Shaping a minibinder for a phospholipase C/D domain-containing protein

This site on a phospholipase C/D domain-containing protein from Bacillales posed a mixed chemical problem. Its helices presented aromatic and aliphatic side chains, which favor burial, while its strands presented lysine, arginine and asparagine, which need polar partners once water is displaced.

Target sequence: MGSRIMHYCIASLLADKLKPEPRSDFLLGGIAPDIHGLMGVPKGKTHFKDLDENGKNRINLDRFLHTYETRLAEPFYLGYLCHLISDQVWLAFYLEKVAYVSREQWQADLEKSYRDFNRLNGRIIKLYELKLSPLTVPLFEIEGYDQTYLPTLIDELALDFQLDASLETEKLEFYKNHNQEITSYINQAVNSCLKILSNHVGITINQHFPSFFHSKSINSKRE

Starting 65-residue minibinder: MTKEFDDDDLFLAVRYMLEPPDSAEARGLKRSVEATMAGMSPEDREAFIEQAKQMQDQYDLEGLL

Predicted structure:
């Protein structure tokens, strides 16, 4: 997945449209799956990855939806779902950038991408006017999830909001020097979340998207 | 005591695990991974798949995938 700030951004944009109550539970859910490092477990444990019969090892949205279908009206679970959807969109985006690379180049590109997330955090916060909301831990149960690490995750989000002006002007190493790649990803993730929520959760959504949410279908239909 | 496999062979398996089913990349990766596993015992194939999964998990722990 991309940076914690990108997930917080996606969750904030979705919360503006969906108006979840409480908003803070939805925002926390939107960053919660990336607790695996604090827990010392593989990402697949909190991201619902399954090895399927074709040998693919990917996020299984259907298992999450089935397991928690009676809890999806709770904003924390809805935010958690949106994080998983956003990671699926991210994987497709990332694999297009790294096609046909050696293992050595793959590793080098991962390191460059990680450094670029630090450079992008301040730009994303400013571009989308993100605010650090007070977050409290709600009552929830997700399989294999140790919520005792959530206060630490919240503290790490607060650290991500500590802006460093020198990072905001540094040249990106992996992502192109236009913000368009990252804003296009964010828009695609938001749109994919809204589509899945409309189809599977029965949430009524106003589909008037601003033009800066660069939707591919909007652009492909142009004028 | 863990069976050691070529890291480049494991990496191709990771690429296959991640790629969309219908891409030309995925078909090429599938053939390569099947060729690698063709000479393995069932036990070695199981170990190879597990180590490829562990390599994917390592990339996930680094926060990118």
């Amino acid at each position: 997945m991309g940076s914690r700030i990108m997930h917080y951004c996606i969750a904030s944009l979705l919360a503006d449209k969906l108006k979840p109550e409480p908003r803070s539970d939805f925002l926390l859910g939107g960053i919660a799956p990336d607790i695996h490092g604090l827990m010392g477990v593989p990402k697949g444990k909190t991201h619902f990855k399954d090895l399927d019969e074709n040998g693919k090892n990917r996020i299984n949205l259907d298992r999450f939806l089935h397991t928690y279908e009676t809890r999806l009206a709770e904003p924390f679970y809805l935010g958690y779902l949106c994080h998983l959807i956003s990671d699926q969109v991210w994987l497709a985006f990332y694999l297009e950038k790294v096609a046909y690379v050696s293992r050595e180049q793959w590793q080098a590109d991962l390191e460059k991408s990680y450094r670029d997330f630090n450079r992008l955090n301040g730009r994303i916060i400013k571009l989308y006017e993100l605010k650090l909301s007070p977050l409290t831990v709600p009552l929830f149960e997700i399989e294999g999830y140790d919520q005792t690490y959530l206060p630490t995750l919240i503290d790490e989000l607060a650290l991500d909001f500590q802006l460093d002006a020198s990072l905001e002007t540094e040249k990106l190493e992996f992502y192109k020097n236009h913000n368009q790649e990252i804003t296009s990803y964010i828009n695609q993730a938001v749109n994919s979340c809204l589509k899945i929520l409309s189809n599977h959760v029965g949430i009524t959504i106003n589909q008037h998207f601003p033009s800066f949410f660069h939707s591919k279908s909007i652009n492909s239909k142009r004028e | 005591m863990t069976k050691e496999f070529d890291d480049d062979d494991l990496f191709l398996a990771v690429r296959y695990m991640l790629e969309p089913p219908d891409s030309a990349e995925a078909r090429g990766l599938k053939r390569s991974v099947e060729a690698t596993m063709a000479g393995m015992s069932p036990e070695d194939r199981e170990a190879f798949i597990e180590q490829a999964k562990q390599m994917q998990d390592q990339y996930d722990l680094e926060g990118l995938l």

No binder was made or tested, and all structures and outcomes were computed. Each design was built from, and compared with, the best so far, called the parent.

As far as predicted binding went, D7L+F11L+D57T was detrimental. In the parent, binder D7 lay against target R103, F11 against target S102, R103 and W106, and D57 against target P42. Leucine may have covered less surface than the aromatic ring, but the variant could not be placed reliably.

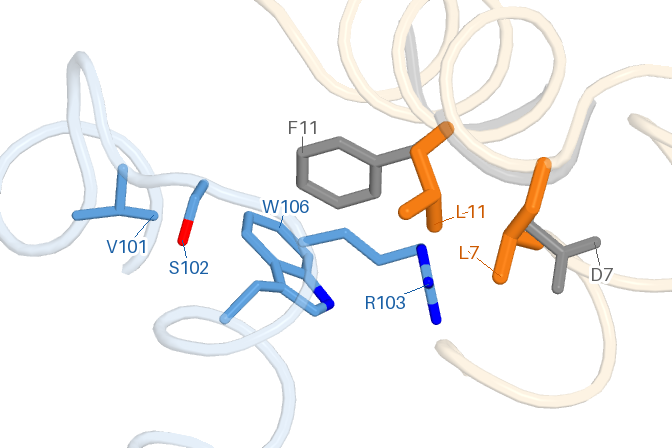
F11L and D7L on the parent's pose, with old side chains gray, new ones orange, and target S102, R103 and W106 blue. Throughout, dashed lines are the polar contacts of just the one model drawn; the description keeps to bonds found in a majority of the models.

D60A+E62D+L64S in the binder was expected to lower affinity sharply. Binder D60 had formed a salt bridge with target K49, E62 had grazed target Y114, and L64 had rested on target Y94, L110 and F117. The changes removed a charge and a hydrophobic side chain together, and no dependable pose showed which mattered.

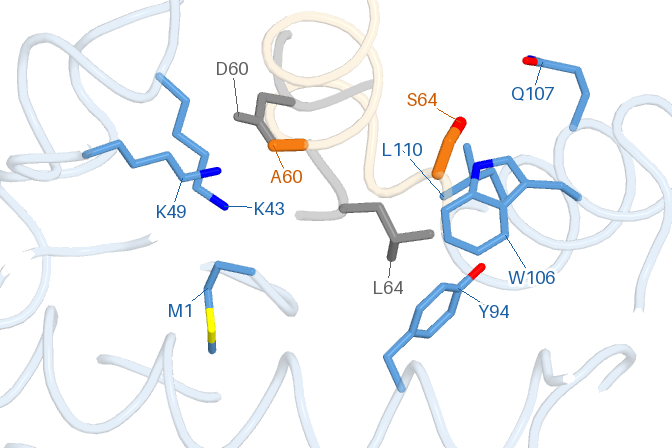
L64S and D60A on the parent's pose, near target K43, K49, Y94 and L110.

The K53H+Y59L+G63N variant was predicted to bind far less strongly than the parent. Binder K53 had touched target N57, and Y59 had spanned target W106, Q107 and L110, while G63 had no regular partner. Losing the broad ring or glycine's flexibility could have hurt, although the new arrangement was uncertain.

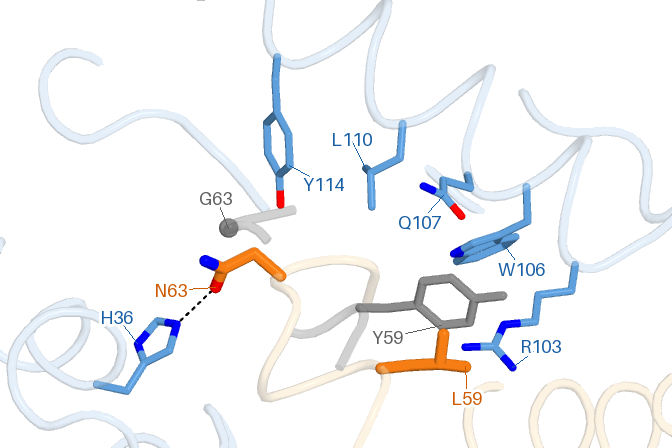
Y59L and G63N near target W106, Q107 and L110.

Put simply, D7K+Y59H+L64S made the modelled binder stick less tightly. No clear pose emerged. Lysine may have been repelled by target R103, which binder D7 had contacted, while histidine and serine offered less nonpolar surface to the region around target L110.

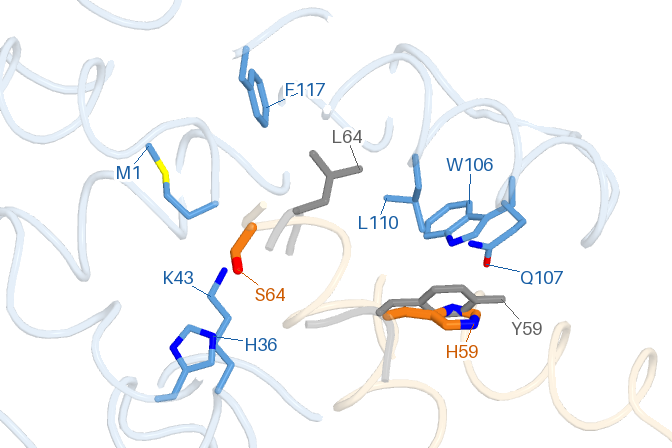
L64S and Y59H on the parent's pose, near target W106, L110 and F117.

L18K+E19Q+E62H was evaluated for binding, and the prediction was strongly unfavorable. The backbones of binder L18 and E19 had hydrogen-bonded to target R58 and K56, respectively, and the leucine had leaned on target L91 and W106. Lysine plausibly suited these nonpolar and positive neighbors poorly, though its placement remained unresolved.

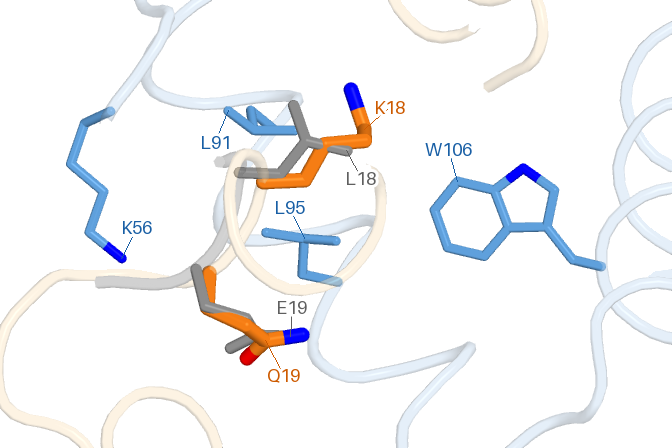
L18K and E19Q on the parent's pose, near target K56, L91 and W106.

Modelling suggested that R15Y+L64F+L65F hindered recognition of the target. Binder R15 had lain along target W106 and L64 on a hydrophobic patch, while L65 had no lasting contact. The rigid rings may have fitted poorly, but there was no trustworthy pose to explain the result.

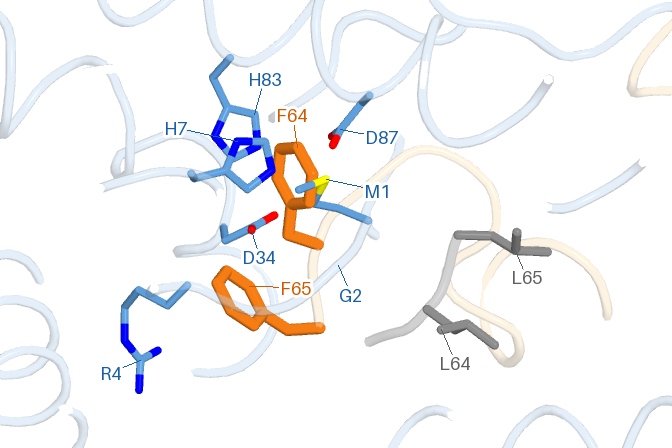
L64F and L65F on the parent's pose, near target H7, D34 and D87.

For predicted binding, K53L+Q56D+L64S was highly beneficial, and this design became the parent. Binder L53 kept the contact with target N57. Binder D56 traded glutamine's hydrogen bonds to that asparagine for a salt bridge with target K49, and S64 left the hydrophobic patch to hydrogen-bond with target K43. Removing a positive charge and adding a negative one probably suited this lysine-rich surface.

The binder's tail also settled differently, with L65 now against target M6, H7, W90, F117 and Y185. L64S had appeared in two losing designs, so its effect may have depended on its companions or been outweighed by them.

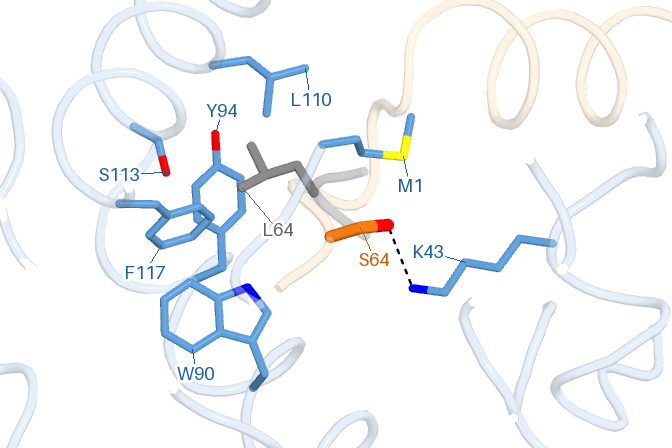
L64S near target K43, Y94, L110 and F117.

M17Q+E25Y+G63Q was expected to reduce affinity greatly. Binder M17 had bonded through its backbone to target N57 and R58, as G63 had to target W90, while E25 touched target Y100. Glutamine retains those backbone groups but may have disturbed their geometry; the variant found no convincing pose.

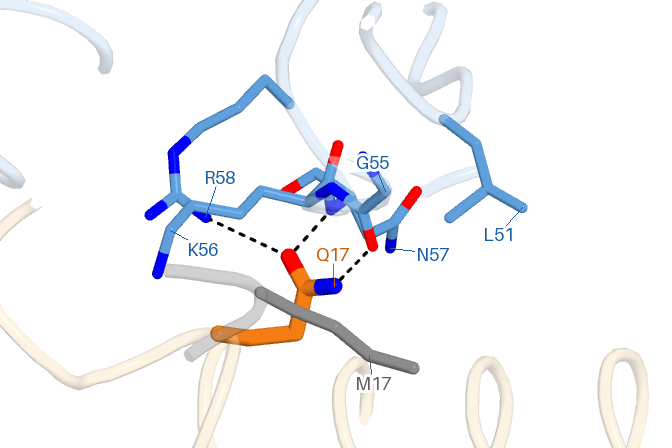
M17Q near target L51, N57 and R58.

In the calculations, the P20Q+E25V+S64E variant bound less strongly than the parent. Binder position 20 stayed marginal to the interface, V25 lost touch with target Y100, and E64 hydrogen-bonded to target H36 instead of K43. Bonds from binder D57, D60 and L61 also disappeared, suggesting a disturbance in and just before the tail.

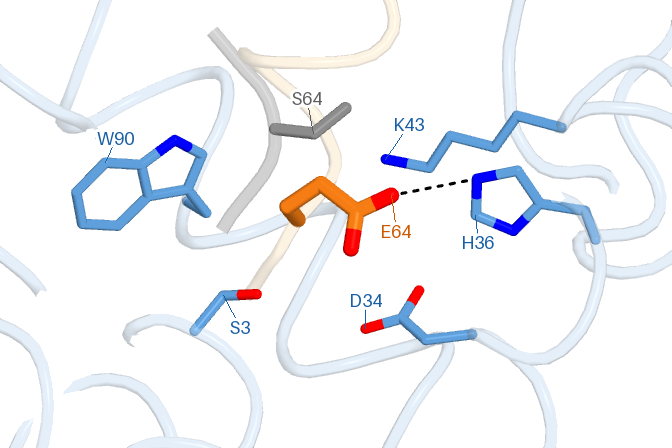
S64E near target H36, K43 and W90.

In short, M17V+E25I+S64D was predicted to make the binder stick much less tightly. Valine, branched close to the backbone, may have strained the end of the binder's first helix where it bonded to target N57 and R58. Aspartate might have been expected to suit target K43, the partner of binder S64, but no reliable pose supported that pairing.

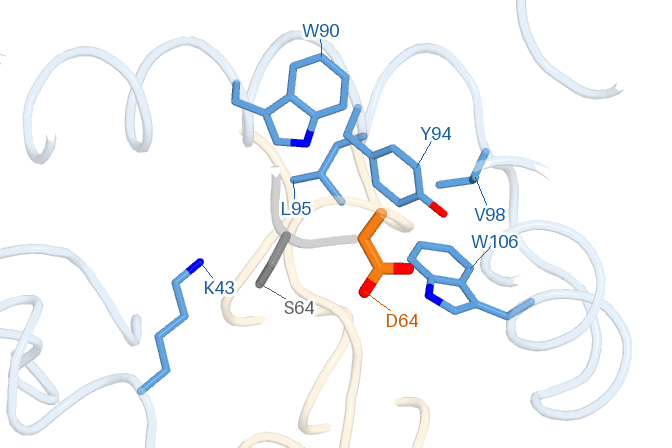
S64D on the parent's pose, near target K43 and W90.

The computed verdict on D7S+L53Y+L65Y was strongly unfavorable for binding. Binder S7 lost the salt bridge to target R103, while Y53 kept target N57 and added L51. Binder Y65 exchanged the leucine's whole pocket for a contact with target M1, perhaps because tyrosine was too large or polar to enter.

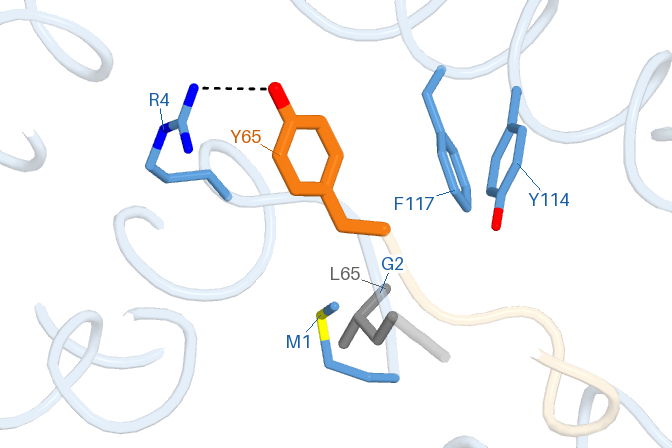
L65Y near target M1 and F117, with the parent laid onto the new pose.

The model suggested that Y16T+E25Y+L61I severely hindered recognition. Binder T16 kept a backbone bond to target K56 but lost tyrosine's hydrogen bond to the target N54 backbone and its cover over G55 and K56. Binder Y25 still met target Y100, whereas I61 let go of target W106. Either loss could have contributed.

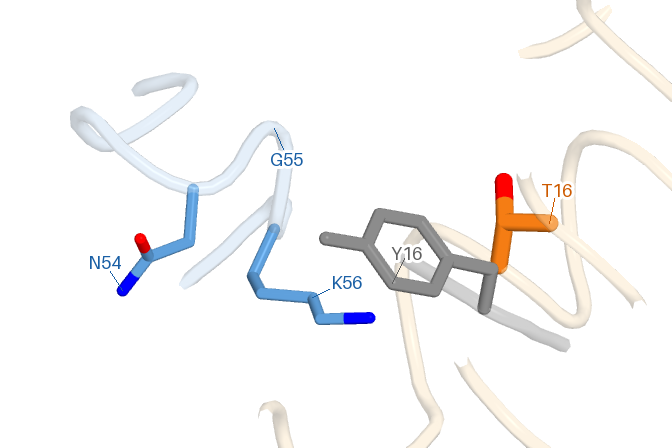
Y16T near target N54, G55 and K56.

Where predicted binding was concerned, Y16F+E19H+G63N was very detrimental. Phenylalanine lacked the hydroxyl that binder Y16 had offered target N54, histidine removed a negative charge near target K56 and R58, and asparagine restricted the backbone that had bonded to target W90. With the pose in doubt, these remained possible causes only.

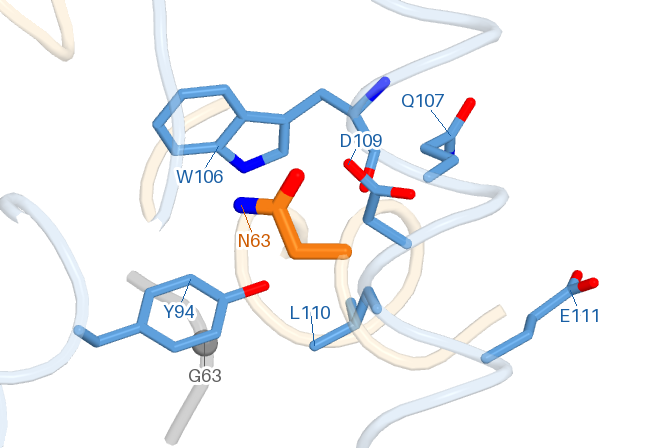
G63N on the parent's pose, near target Y94, W106 and L110.

F11I+Y16H+L18R was expected to lower affinity substantially. The binder shifted: I11 met target N54 instead of the patch around W106, H16 had no stable contact, and R18 lost the backbone bond to target R58. The salt bridge from binder D56 also broke. The original aromatic side chains may have helped orient the first helix.

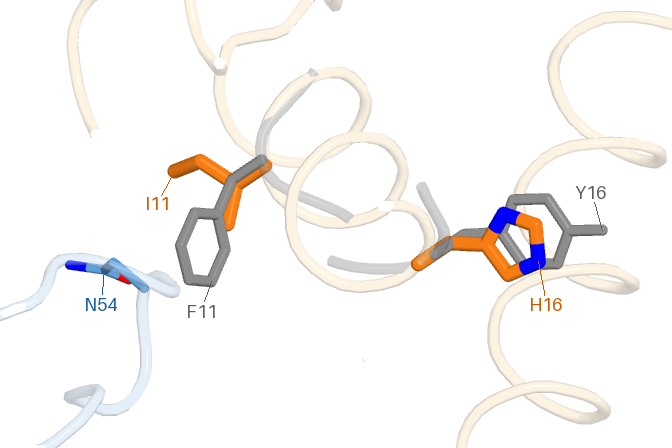
F11I and Y16H with target N54, and the parent laid onto the new pose.

The P21A+A26S+L61F variant was predicted to bind more strongly than the parent, and replaced it. Binder A21 remained peripheral, while S26 turned a glancing contact with target K56 into a hydrogen bond. Binder F61 preserved both the backbone bond and the packing with target W106. The new hydroxyl or the pairing of aromatic rings may have outweighed a lost salt bridge between binder E62 and target K43.

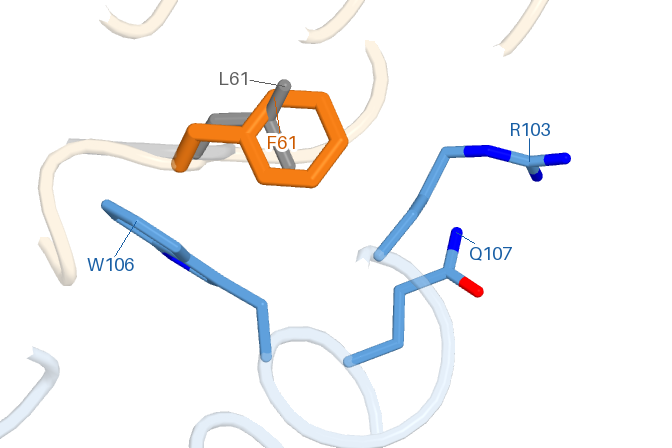
L61F near target R103, W106 and Q107.

Put plainly, D60I+G63V+L65S made the modelled binder stick far less tightly. Binder I60 lost the hydrogen bond to target Y114, V63 lost the backbone bond to target W90, and S65 vacated the pocket. The pose shifted and binder F61 left target W106, consistent with a tail that had lost its anchors.

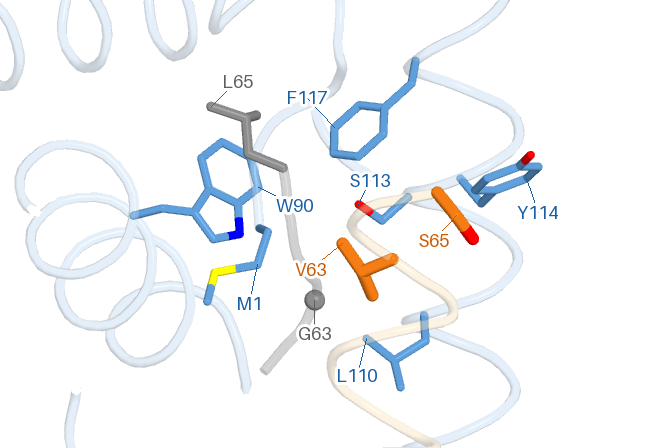
L65S and G63V near target W90, Y114 and F117, with the parent laid onto the new pose.

When F11E+L18R+L53R was evaluated, the predicted effect on binding was very unfavorable. Binder F11 had rested on target S102, R103 and W106, L18 had bonded through its backbone to target R58, and L53 had covered target L51 and N57. Charges at these hydrophobic positions were probably costly to bury, though no pose was secure.

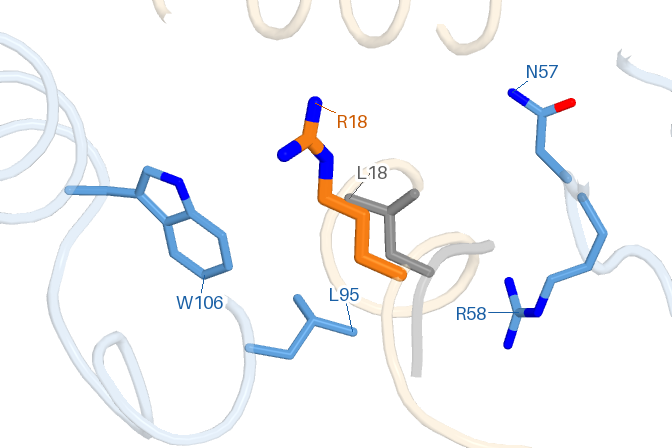
L18R on the parent's pose, near target R58, L95 and W106.

Modelling indicated that M17S+E25M+L65Q greatly hindered recognition. Binder S17 kept its backbone bonds but lost target L51, and M25 reached target V101. Binder Q65 left the pocket, and bonds from D60, F61 and G63 vanished. New contacts around target Y100 and V101 apparently could not compensate.

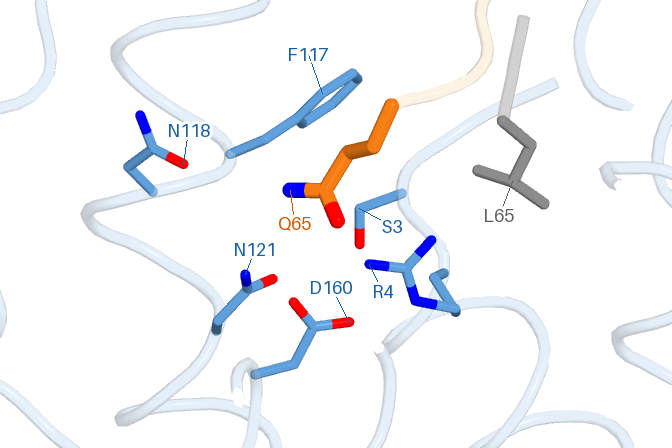
L65Q near target S3, R4 and F117, with the parent laid onto the new pose.

The best design carried K53L+Q56D+L64S and P21A+A26S+L61F. It had a confidently modelled interface and was predicted to bind far better than the start.

Final sequence: MTKEFDDDDLFLAVRYMLEPADSAESRGLKRSVEATMAGMSPEDREAFIEQALQMDDQYDFEGSL

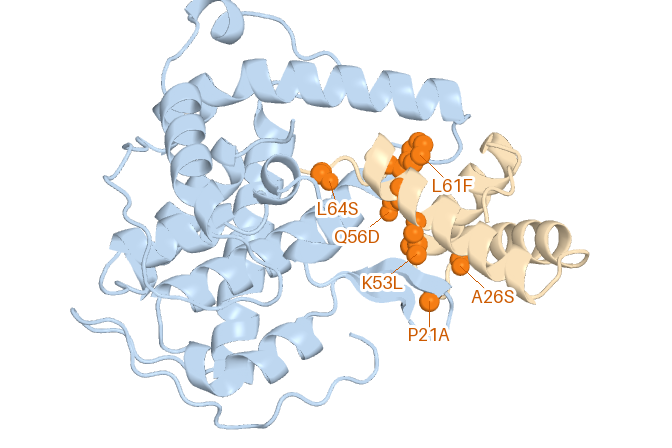
The final complex, with the target pale blue, the binder pale orange and side chains that differ from the start as orange spheres.

Because changes always came in groups, the preferences of single positions were inferences. In the binder's first helix, the predictions favored aromatic F11 against target R103 and W106, and Y16 along target N54 to K56, followed by an undisturbed backbone at binder positions 17 to 19. They favored polar partners for the target's lysines: binder S26 for target K56, D56 and E62 for target K49, and S64 for target K43. Binder L53 supplied nonpolar cover for target L51 and N57.

In the binder's tail, the predictions favored D60 bonded to target Y114, leucine or phenylalanine at 61 against target W106, glycine at 63, and L65 in the pocket around target W90 and F117. They went against designs that put positive charge at binder position 18, replaced F11, Y16, M17 or Y59, added a side chain at 63, or made position 65 polar or aromatic.